Side-chain replacements in a nanobody against a bacterial polyhydroxyalkanoic acid system protein

The surface that the nanobody covers on its target, a bacterial polyhydroxyalkanoic acid system protein, is mostly helical, with a short stretch of loop alongside. Nonpolar side chains lie there among a few lysines and small polar residues. All structures and binding outcomes described here are computed predictions, and none has been measured.

Target sequence: MATINKTFQTTASAMEMRHYIDTKILPQPALKPLLEKVTWSENTLYINSKLGDGHIILRDNEVEILIELTLFGSMAKKTLESAIDKEFKQLKS

Starting nanobody sequence: QVQLVESGGGLVQAGDSLRLSCAASGRTFSLLFMGWFRQAPGKERERVASINASGGITDYADSVKGRFTISRDNAKRTLYLQMNTLKPEDTAVYYCAALDRSLRVYWGQGTQVTVSS

Computed backbone of the complex, before any changes:
């Protein structure tokens, strides 16, 4: 079973990060066919997709991402890790 | 629809090399990822290697890193797996797989690789 486990430090608050995810990340056309269900609970985003399931936990100054990929989703692991790195590495102050 | 056909399997001795090929036909322009999977008797199918549409991003299972190389030739619609330094634990049926933009999964019928000690 393939797992993506990433933690990023940021100067952004949890509220700022939630706004960023809702307005800049989730609307991306490339993500539409991948996501079956996306649900916020407080500052945790739960993600369900055909490639795997996971969550993003937002804290002030920290983003934690955990995704458990399906066997088929494992084909996309490195591509997804690179995309996550690009999106969240750039969120320093 | 996409059809995948593997070839190149066989019986070899430990330390030998083999090259697997997977010919893809049909609507192959919609494929986002391709990969090699394997299944040994009594075990679950596992990912061996994967490659994205352009060929620029590859990934490997830890057990094959440094020994196996995945590649693709998009003009020939063919996926390859170069397997060097084969070990008895590499014995399995090897499957080609593809994932399209609609997240449909396509499998080949498999090719047997047997590595004797």
């Amino acid at each position: 079973m393939a797992t993506i486990n990433k933690t990023f430090q940021t100067t952004a608050s949890a509220m700022e990060m939630r706004h960023y995810i809702d307005t800049k990340i989730l609307p991306q056309p490339a993500l539409k066919p991948l996501l079956e269900k996306v649900t916020w609970s407080e500052n945790t985003l739960y993600i369900n997709s055909k490639l795997g399931d996971g969550h993003i936990i937002l804290r002030d100054n920290e983003v934690e991402i955990l995704i458990e990929l399906t066997l088929f989703g494992s084909m996309a692991k490195k591509t997804l890790e690179s995309a996550i790195d690009k999106e969240f590495k750039q969120l320093k102050s | 629809q996409v059809q995948l056909v593997e070839s190149g399997g066989g019986l070899v001795q430990a330390g030998d090399s083999l090259r697997l090929s997977c010919a893809a036909s049909g609507r192959t322009f919609s494929l986002l990822f391709m990969g090699w999977f394997r299944q040994a008797p009594g075990k679950e199918r596992e990912r061996v290697a994967s490659i994205n549409a352009s060929g620029g991003i590859t990934d490997y299972a830890d057990s094959v890193k440094g020994r196996f190389t995945i590649s693709r030739d998009n003009a020939k619609r063919t996926l390859y797996l170069q397997m060097n330094t084969l070990k008895p634990e590499d014995t399995a049926v090897y499957y080609c797989a593809a994932l399209d933009r609609s997240l449909r999964v396509y499998w080949g019928q498999g090719t047997q690789v047997t590595v004797s000690s």

Numbering runs sequentially along each chain and follows no antibody scheme. In the starting model, target M75 is surrounded by the binder's F33 (CDR1), S50 (CDR2), A97 (CDR3) and F37 (framework). The framework also meets target L71 and S74, CDR2 lies against target K78, and CDR3 reaches target F72, L34, K50 and L51. Every replacement is made in the binder, and each mutant is compared with the parent sequence, meaning the best design up to that point.

1. The mutant carrying F33I in CDR1 and S102A in CDR3 is expected to be a weaker binder, and the parent sequence stays. Phenylalanine 33 rests against target M75, A76 and T79, whereas the smaller isoleucine here reaches only M75. Position 102 grazes target K50 as either serine or alanine. The reduced coverage may contribute, but the two replacements are not separated.

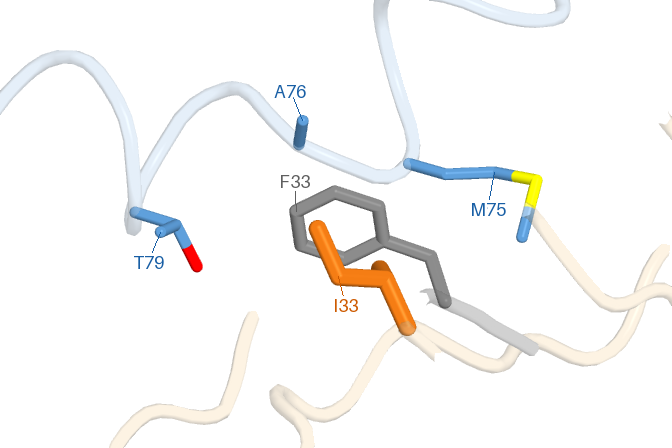
F33I beside target M75, A76 and T79, with the old side chain gray, the new one orange and target residues blue, as in every close-up. In every panel, a dashed line is a polar contact in that particular model; the description keeps to bonds found in a majority of the models.

2. With T58V in CDR2 and L99F and L103I in CDR3, computed binding goes down sharply, and none is kept. In the parent sequence, L103 lies against target L34, K50 and L51, while L99 brushes target L51, F72 and M75, and T58 brushes target K78. The mutant cannot be placed reliably on the target, so there are no new contacts from which to assign a cause.

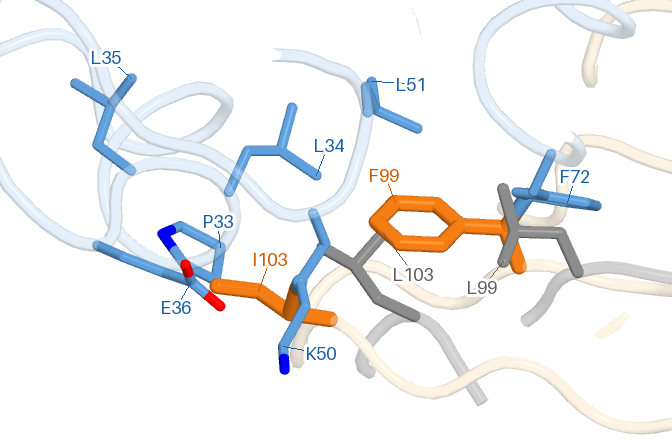
L103I and L99F, with target residues including P33, L34, K50, L51 and F72.

3. Combining F33W, D59P and A98G is predicted to weaken binding greatly, and the mutant is dropped. Binder F33 covers target M75, A76 and T79, D59 in CDR2 meets target K78, and A98 in CDR3 just reaches target M75. No dependable complex emerges afterwards. Tryptophan adds bulk, proline removes a negative charge beside a lysine, and glycine loosens the backbone; any of these could be responsible.

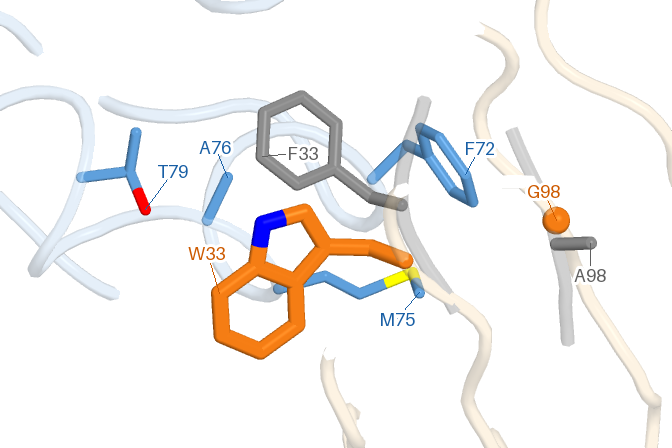
F33W and A98G near target F72, M75, A76 and T79.

4. S102M leaves computed binding essentially unchanged, so serine stays. Both side chains make only glancing contact with target K50. The longer methionine apparently finds no nonpolar surface to settle against from this CDR3 position.

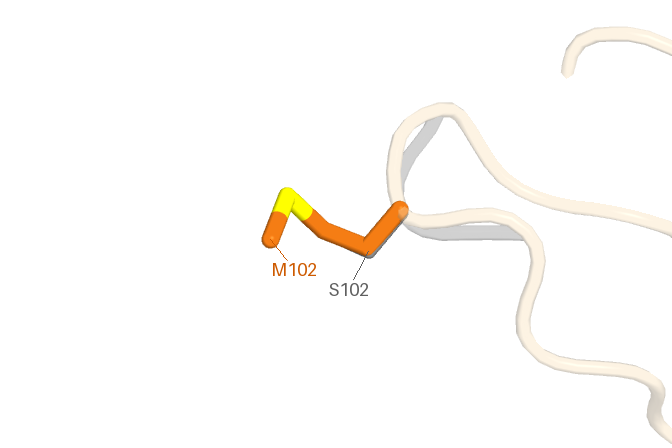
S102M, with no target residue near enough to be drawn.

5. F33K makes the modelled interaction much weaker and is discarded. The ring that lies over target M75, A76 and T79 gives way to a flexible, positively charged chain, and the binder's position becomes uncertain. A likely reason is that this largely nonpolar patch offers nothing to compensate a partly buried charge.

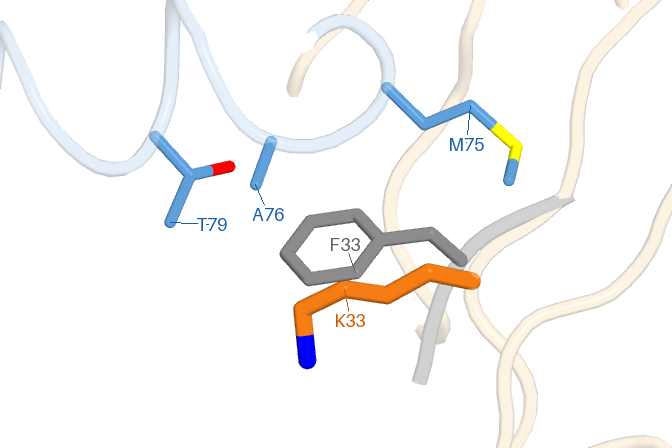
F33K laid onto the parent sequence's pose, beside target M75, A76 and T79.

6. The mutant with F33I, R104N and V105P comes out ahead in the prediction and becomes the parent sequence. This time isoleucine 33 retains target M75, A76 and T79. In CDR3, proline 105 takes over valine's contact with target F72, and asparagine 104 brushes target K50, where arginine had no consistent partner. Binder L99 now settles against target L51, F72 and M75, although L103 loses target K50. Proline may stiffen the loop, and removing arginine may ease repulsion near the lysine, but no single replacement can take the credit.

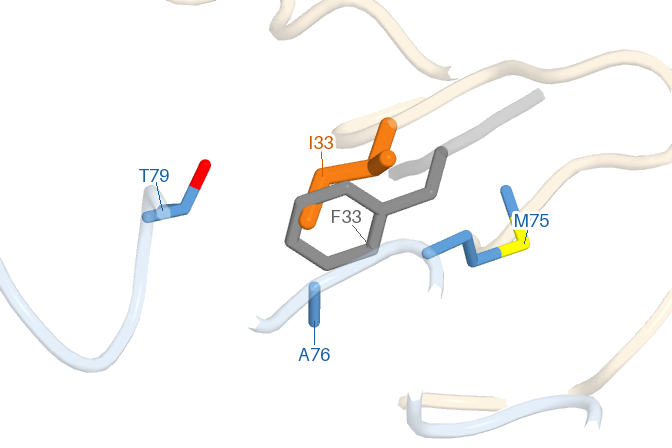
F33I alongside target M75, A76 and T79.

7. N52G in CDR2 together with A97L in CDR3 is expected to give a far weaker binder, and neither is retained. Binder N52 only skims target T79, but A97 sits directly against target M75. The mutant has no trustworthy placement. Leucine may crowd the space that the methionine occupies, though a contribution from the glycine cannot be excluded.

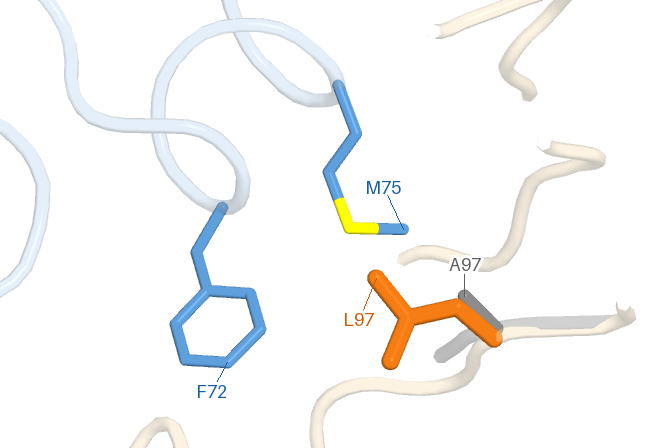
A97L next to target F72 and M75.

8. After G35L, at the end of CDR1, computed binding falls steeply, so glycine remains. It lies at the very edge of contact with target M75, and with leucine the model finds no convincing arrangement of the two proteins. The absence of a side chain here probably leaves room for the methionine or for neighbouring binder residues.

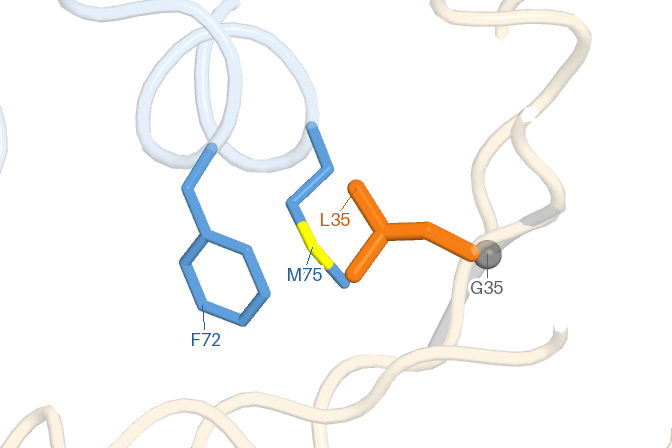
G35L laid onto the parent sequence's pose, near target F72 and M75.

9. The pair D59T and L99G comes out far behind in the prediction and is set aside. Threonine 59 still lies against target K78, though without aspartate's complementary charge. Glycine 99 gives up leucine's hold on target L51, F72 and M75, leaving a faint touch on F72, and binder I33 loses target T79. The vacated hydrophobic space is the most visible defect, but the lost charge may also matter.

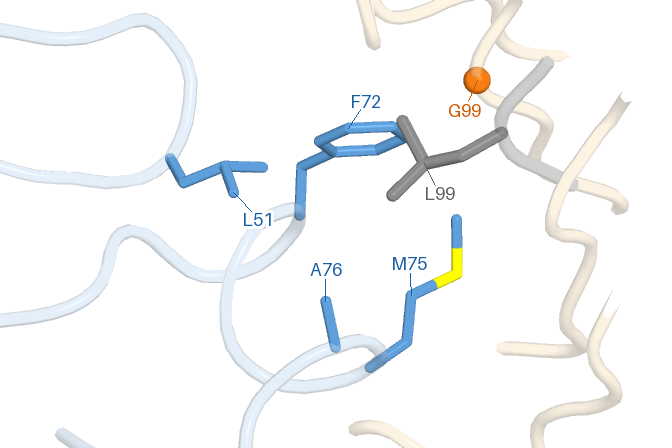
L99G with target L51, F72, M75 and A76.

10. T58E in CDR2 with Y106N in CDR3 is predicted to strengthen binding, and both enter the parent sequence. Position 58 hydrogen-bonds to target K78 through its backbone before and after, and position 106 stays at the fringe of target F72. The differences arise elsewhere: binder L103 gains target P33, N104 forms a hydrogen bond to target K50, and L99 loses target M75. Glutamate may suit the lysine-bearing surface, but the replaced residues' own contacts do not explain the gain.

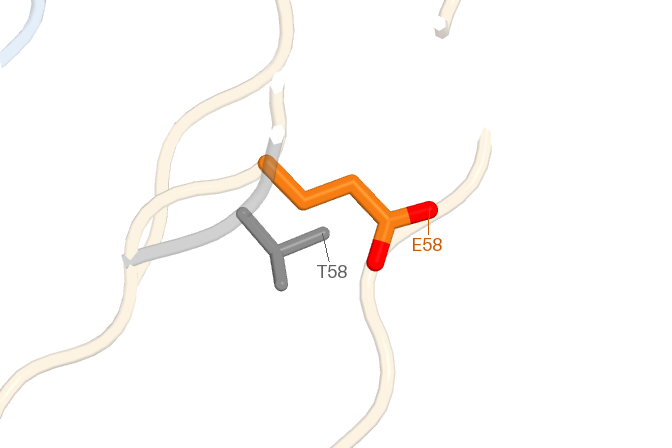
T58E, with no target residue within drawing range.

11. When S50R, L99Y and L103V are introduced together, the modelled interaction gets much weaker, and the parent sequence stands. Binder S50 lies against target M75 and hydrogen-bonds to its backbone, L99 meets target L51 and F72, and L103 meets target P33. The mutant's placement is unresolved. Arginine seems too long for the serine's close approach, but all three sites are disturbed at once.

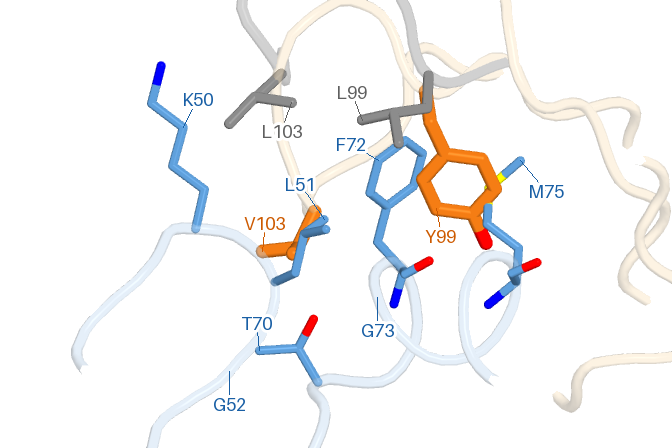
L103V and L99Y laid onto the parent sequence's pose, with target residues including K50, L51, F72 and M75.

12. L99F alone is expected to make a weaker binder, so leucine is kept. The ring preserves the contacts with target L51 and F72 and adds target M75 and A76. However, binder R47 in the framework loses target M75, L103 loses target P33, and the hydrogen bond from N104 to target K50 disappears. The larger side chain seems to win its own contacts by displacing its neighbours.

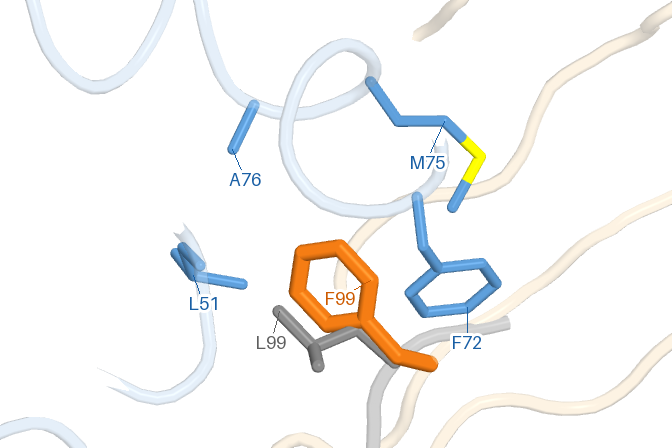
L99F among target L51, F72, M75 and A76.

13. S50M with L99W sends computed binding far down, and neither replacement is adopted. Methionine lacks the hydroxyl with which binder S50 can bond to the backbone of target M75, and tryptophan is much larger than the leucine resting on target L51 and F72. No credible complex is obtained, and crowding at either site is plausible.

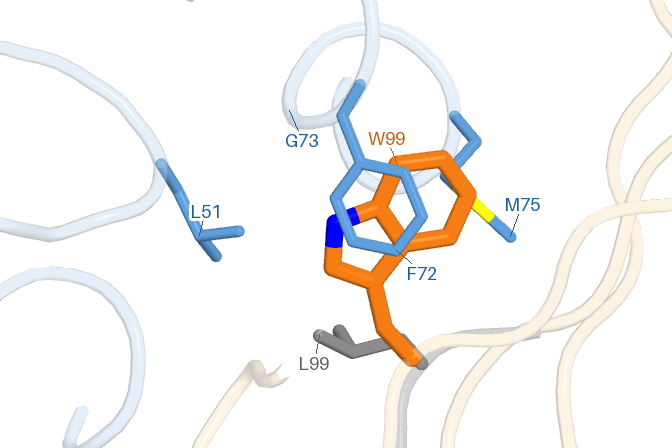
L99W laid onto the parent sequence's pose, near target L51, F72, G73 and M75.

14. The mutant with I33F, L103G and P105V finishes well behind in the prediction and is not carried forward. The restored F33 and V105 meet the same target residues as the side chains they replace: M75, A76 and T79, and F72, respectively. Glycine 103 loses leucine's firm contact with target P33 and merely skims P33, L34 and K50. Hydrogen bonds to target K50 from the S102 backbone and from N104 also vanish. This suggests a loosened CDR3, to which both the glycine and the loss of proline could contribute.

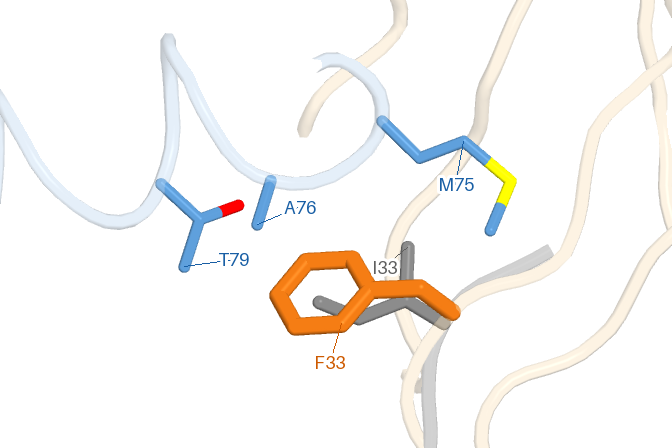
I33F against target M75, A76 and T79.

15. S50L by itself is predicted to weaken binding severely, and serine is retained. Leucine cannot reproduce the serine's hydrogen bond to the backbone of target M75, and the mutant has no well-defined position on the target. Together with the arginine and methionine mutants, this suggests that the site needs a small polar side chain, despite its nonpolar neighbour.

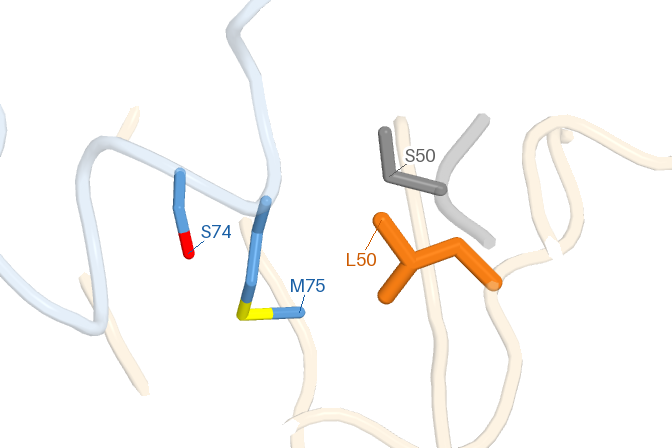
S50L beside target S74 and M75.

16. With L99Y alone, the modelled interaction gets far weaker, and leucine again stays. Tyrosine keeps target L51 and F72, adds M75, and hydrogen-bonds to the target backbone at F72 and G73. As with phenylalanine, binder R47 loses target M75, L103 loses target P33, and N104 loses its bond to target K50. The new hydrogen bonds apparently do not repay the cost of fitting a ring and its hydroxyl into this space.

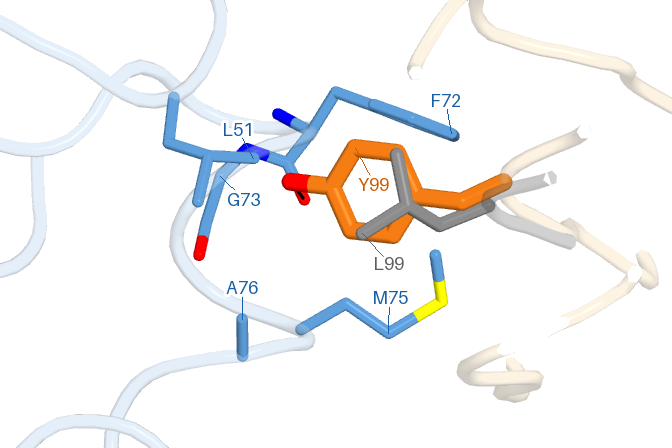
L99Y with target L51, F72, G73, M75 and A76.

17. L103Y is expected to be a stronger binder and becomes the parent sequence. Where leucine rests only on target P33, tyrosine spreads across target P33, L34, K50 and L51 and hydrogen-bonds to the backbone of target A30. Its ring probably bridges the helix and loop while the hydroxyl anchors it. The bond from binder N104 to target K50 is lost, so that bond appears dispensable here.

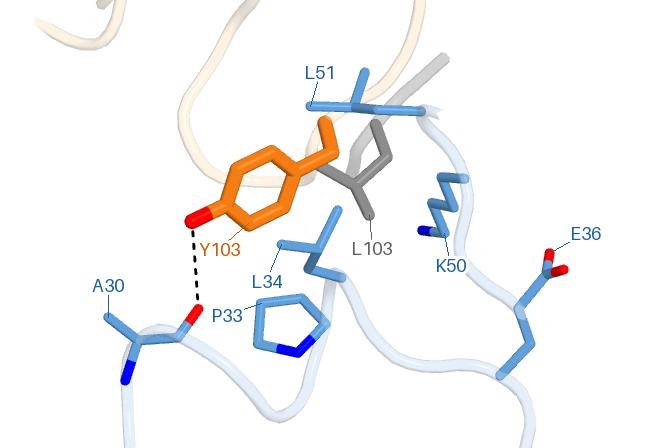
L103Y with target residues including A30, P33, L34, K50 and L51.

This last mutant is the best design overall. It carries F33I, T58E, L103Y, R104N, V105P and Y106N, has a confidently modelled interface, and is predicted to bind far more strongly than the starting nanobody.

Final nanobody sequence: QVQLVESGGGLVQAGDSLRLSCAASGRTFSLLIMGWFRQAPGKERERVASINASGGIEDYADSVKGRFTISRDNAKRTLYLQMNTLKPEDTAVYYCAALDRSYNPNWGQGTQVTVSS

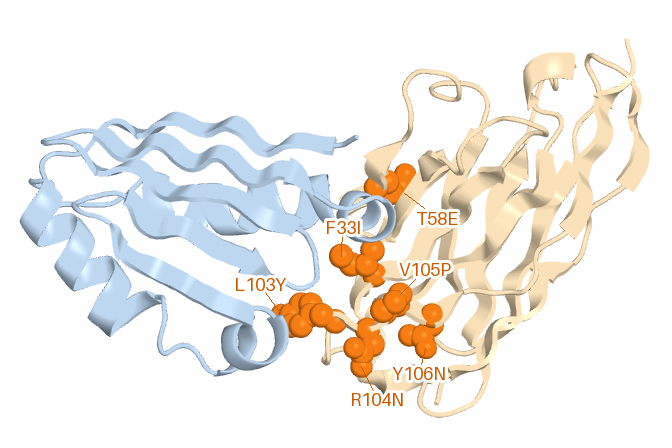
The whole final complex, with the target pale blue, the binder pale orange and side chains that differ from the start shown as orange spheres.

The predictions favor a binder that encloses target M75 without crowding it. Binder position 33 suits a hydrophobic residue, isoleucine or phenylalanine, and fares badly with lysine. Serine at 50 supplies a hydrogen bond to the target backbone, and glycine at 35 and probably alanine at 97 are best left small. Framework residues F37, R45 and R47 complete this side of the interface at target L71, S74 and M75, while I57, E58 and D59 meet target K78, though the value of the acidic side chains is not isolated.

In CDR3, the predictions favor leucine at 99 against target L51 and F72, with P105 and framework W107 also resting on F72. Position 103 has room for tyrosine, which covers target P33, L34, K50 and L51 and bonds to A30, whereas a longer side chain at 102 adds nothing. They argue against charge at 33, bulk at 35 or 50, aromatic rings at 99 and, less certainly, glycine at 99 or 103. On this surface, a larger side chain helps computed binding where it reaches open target surface and hurts where it appears to displace an existing fit.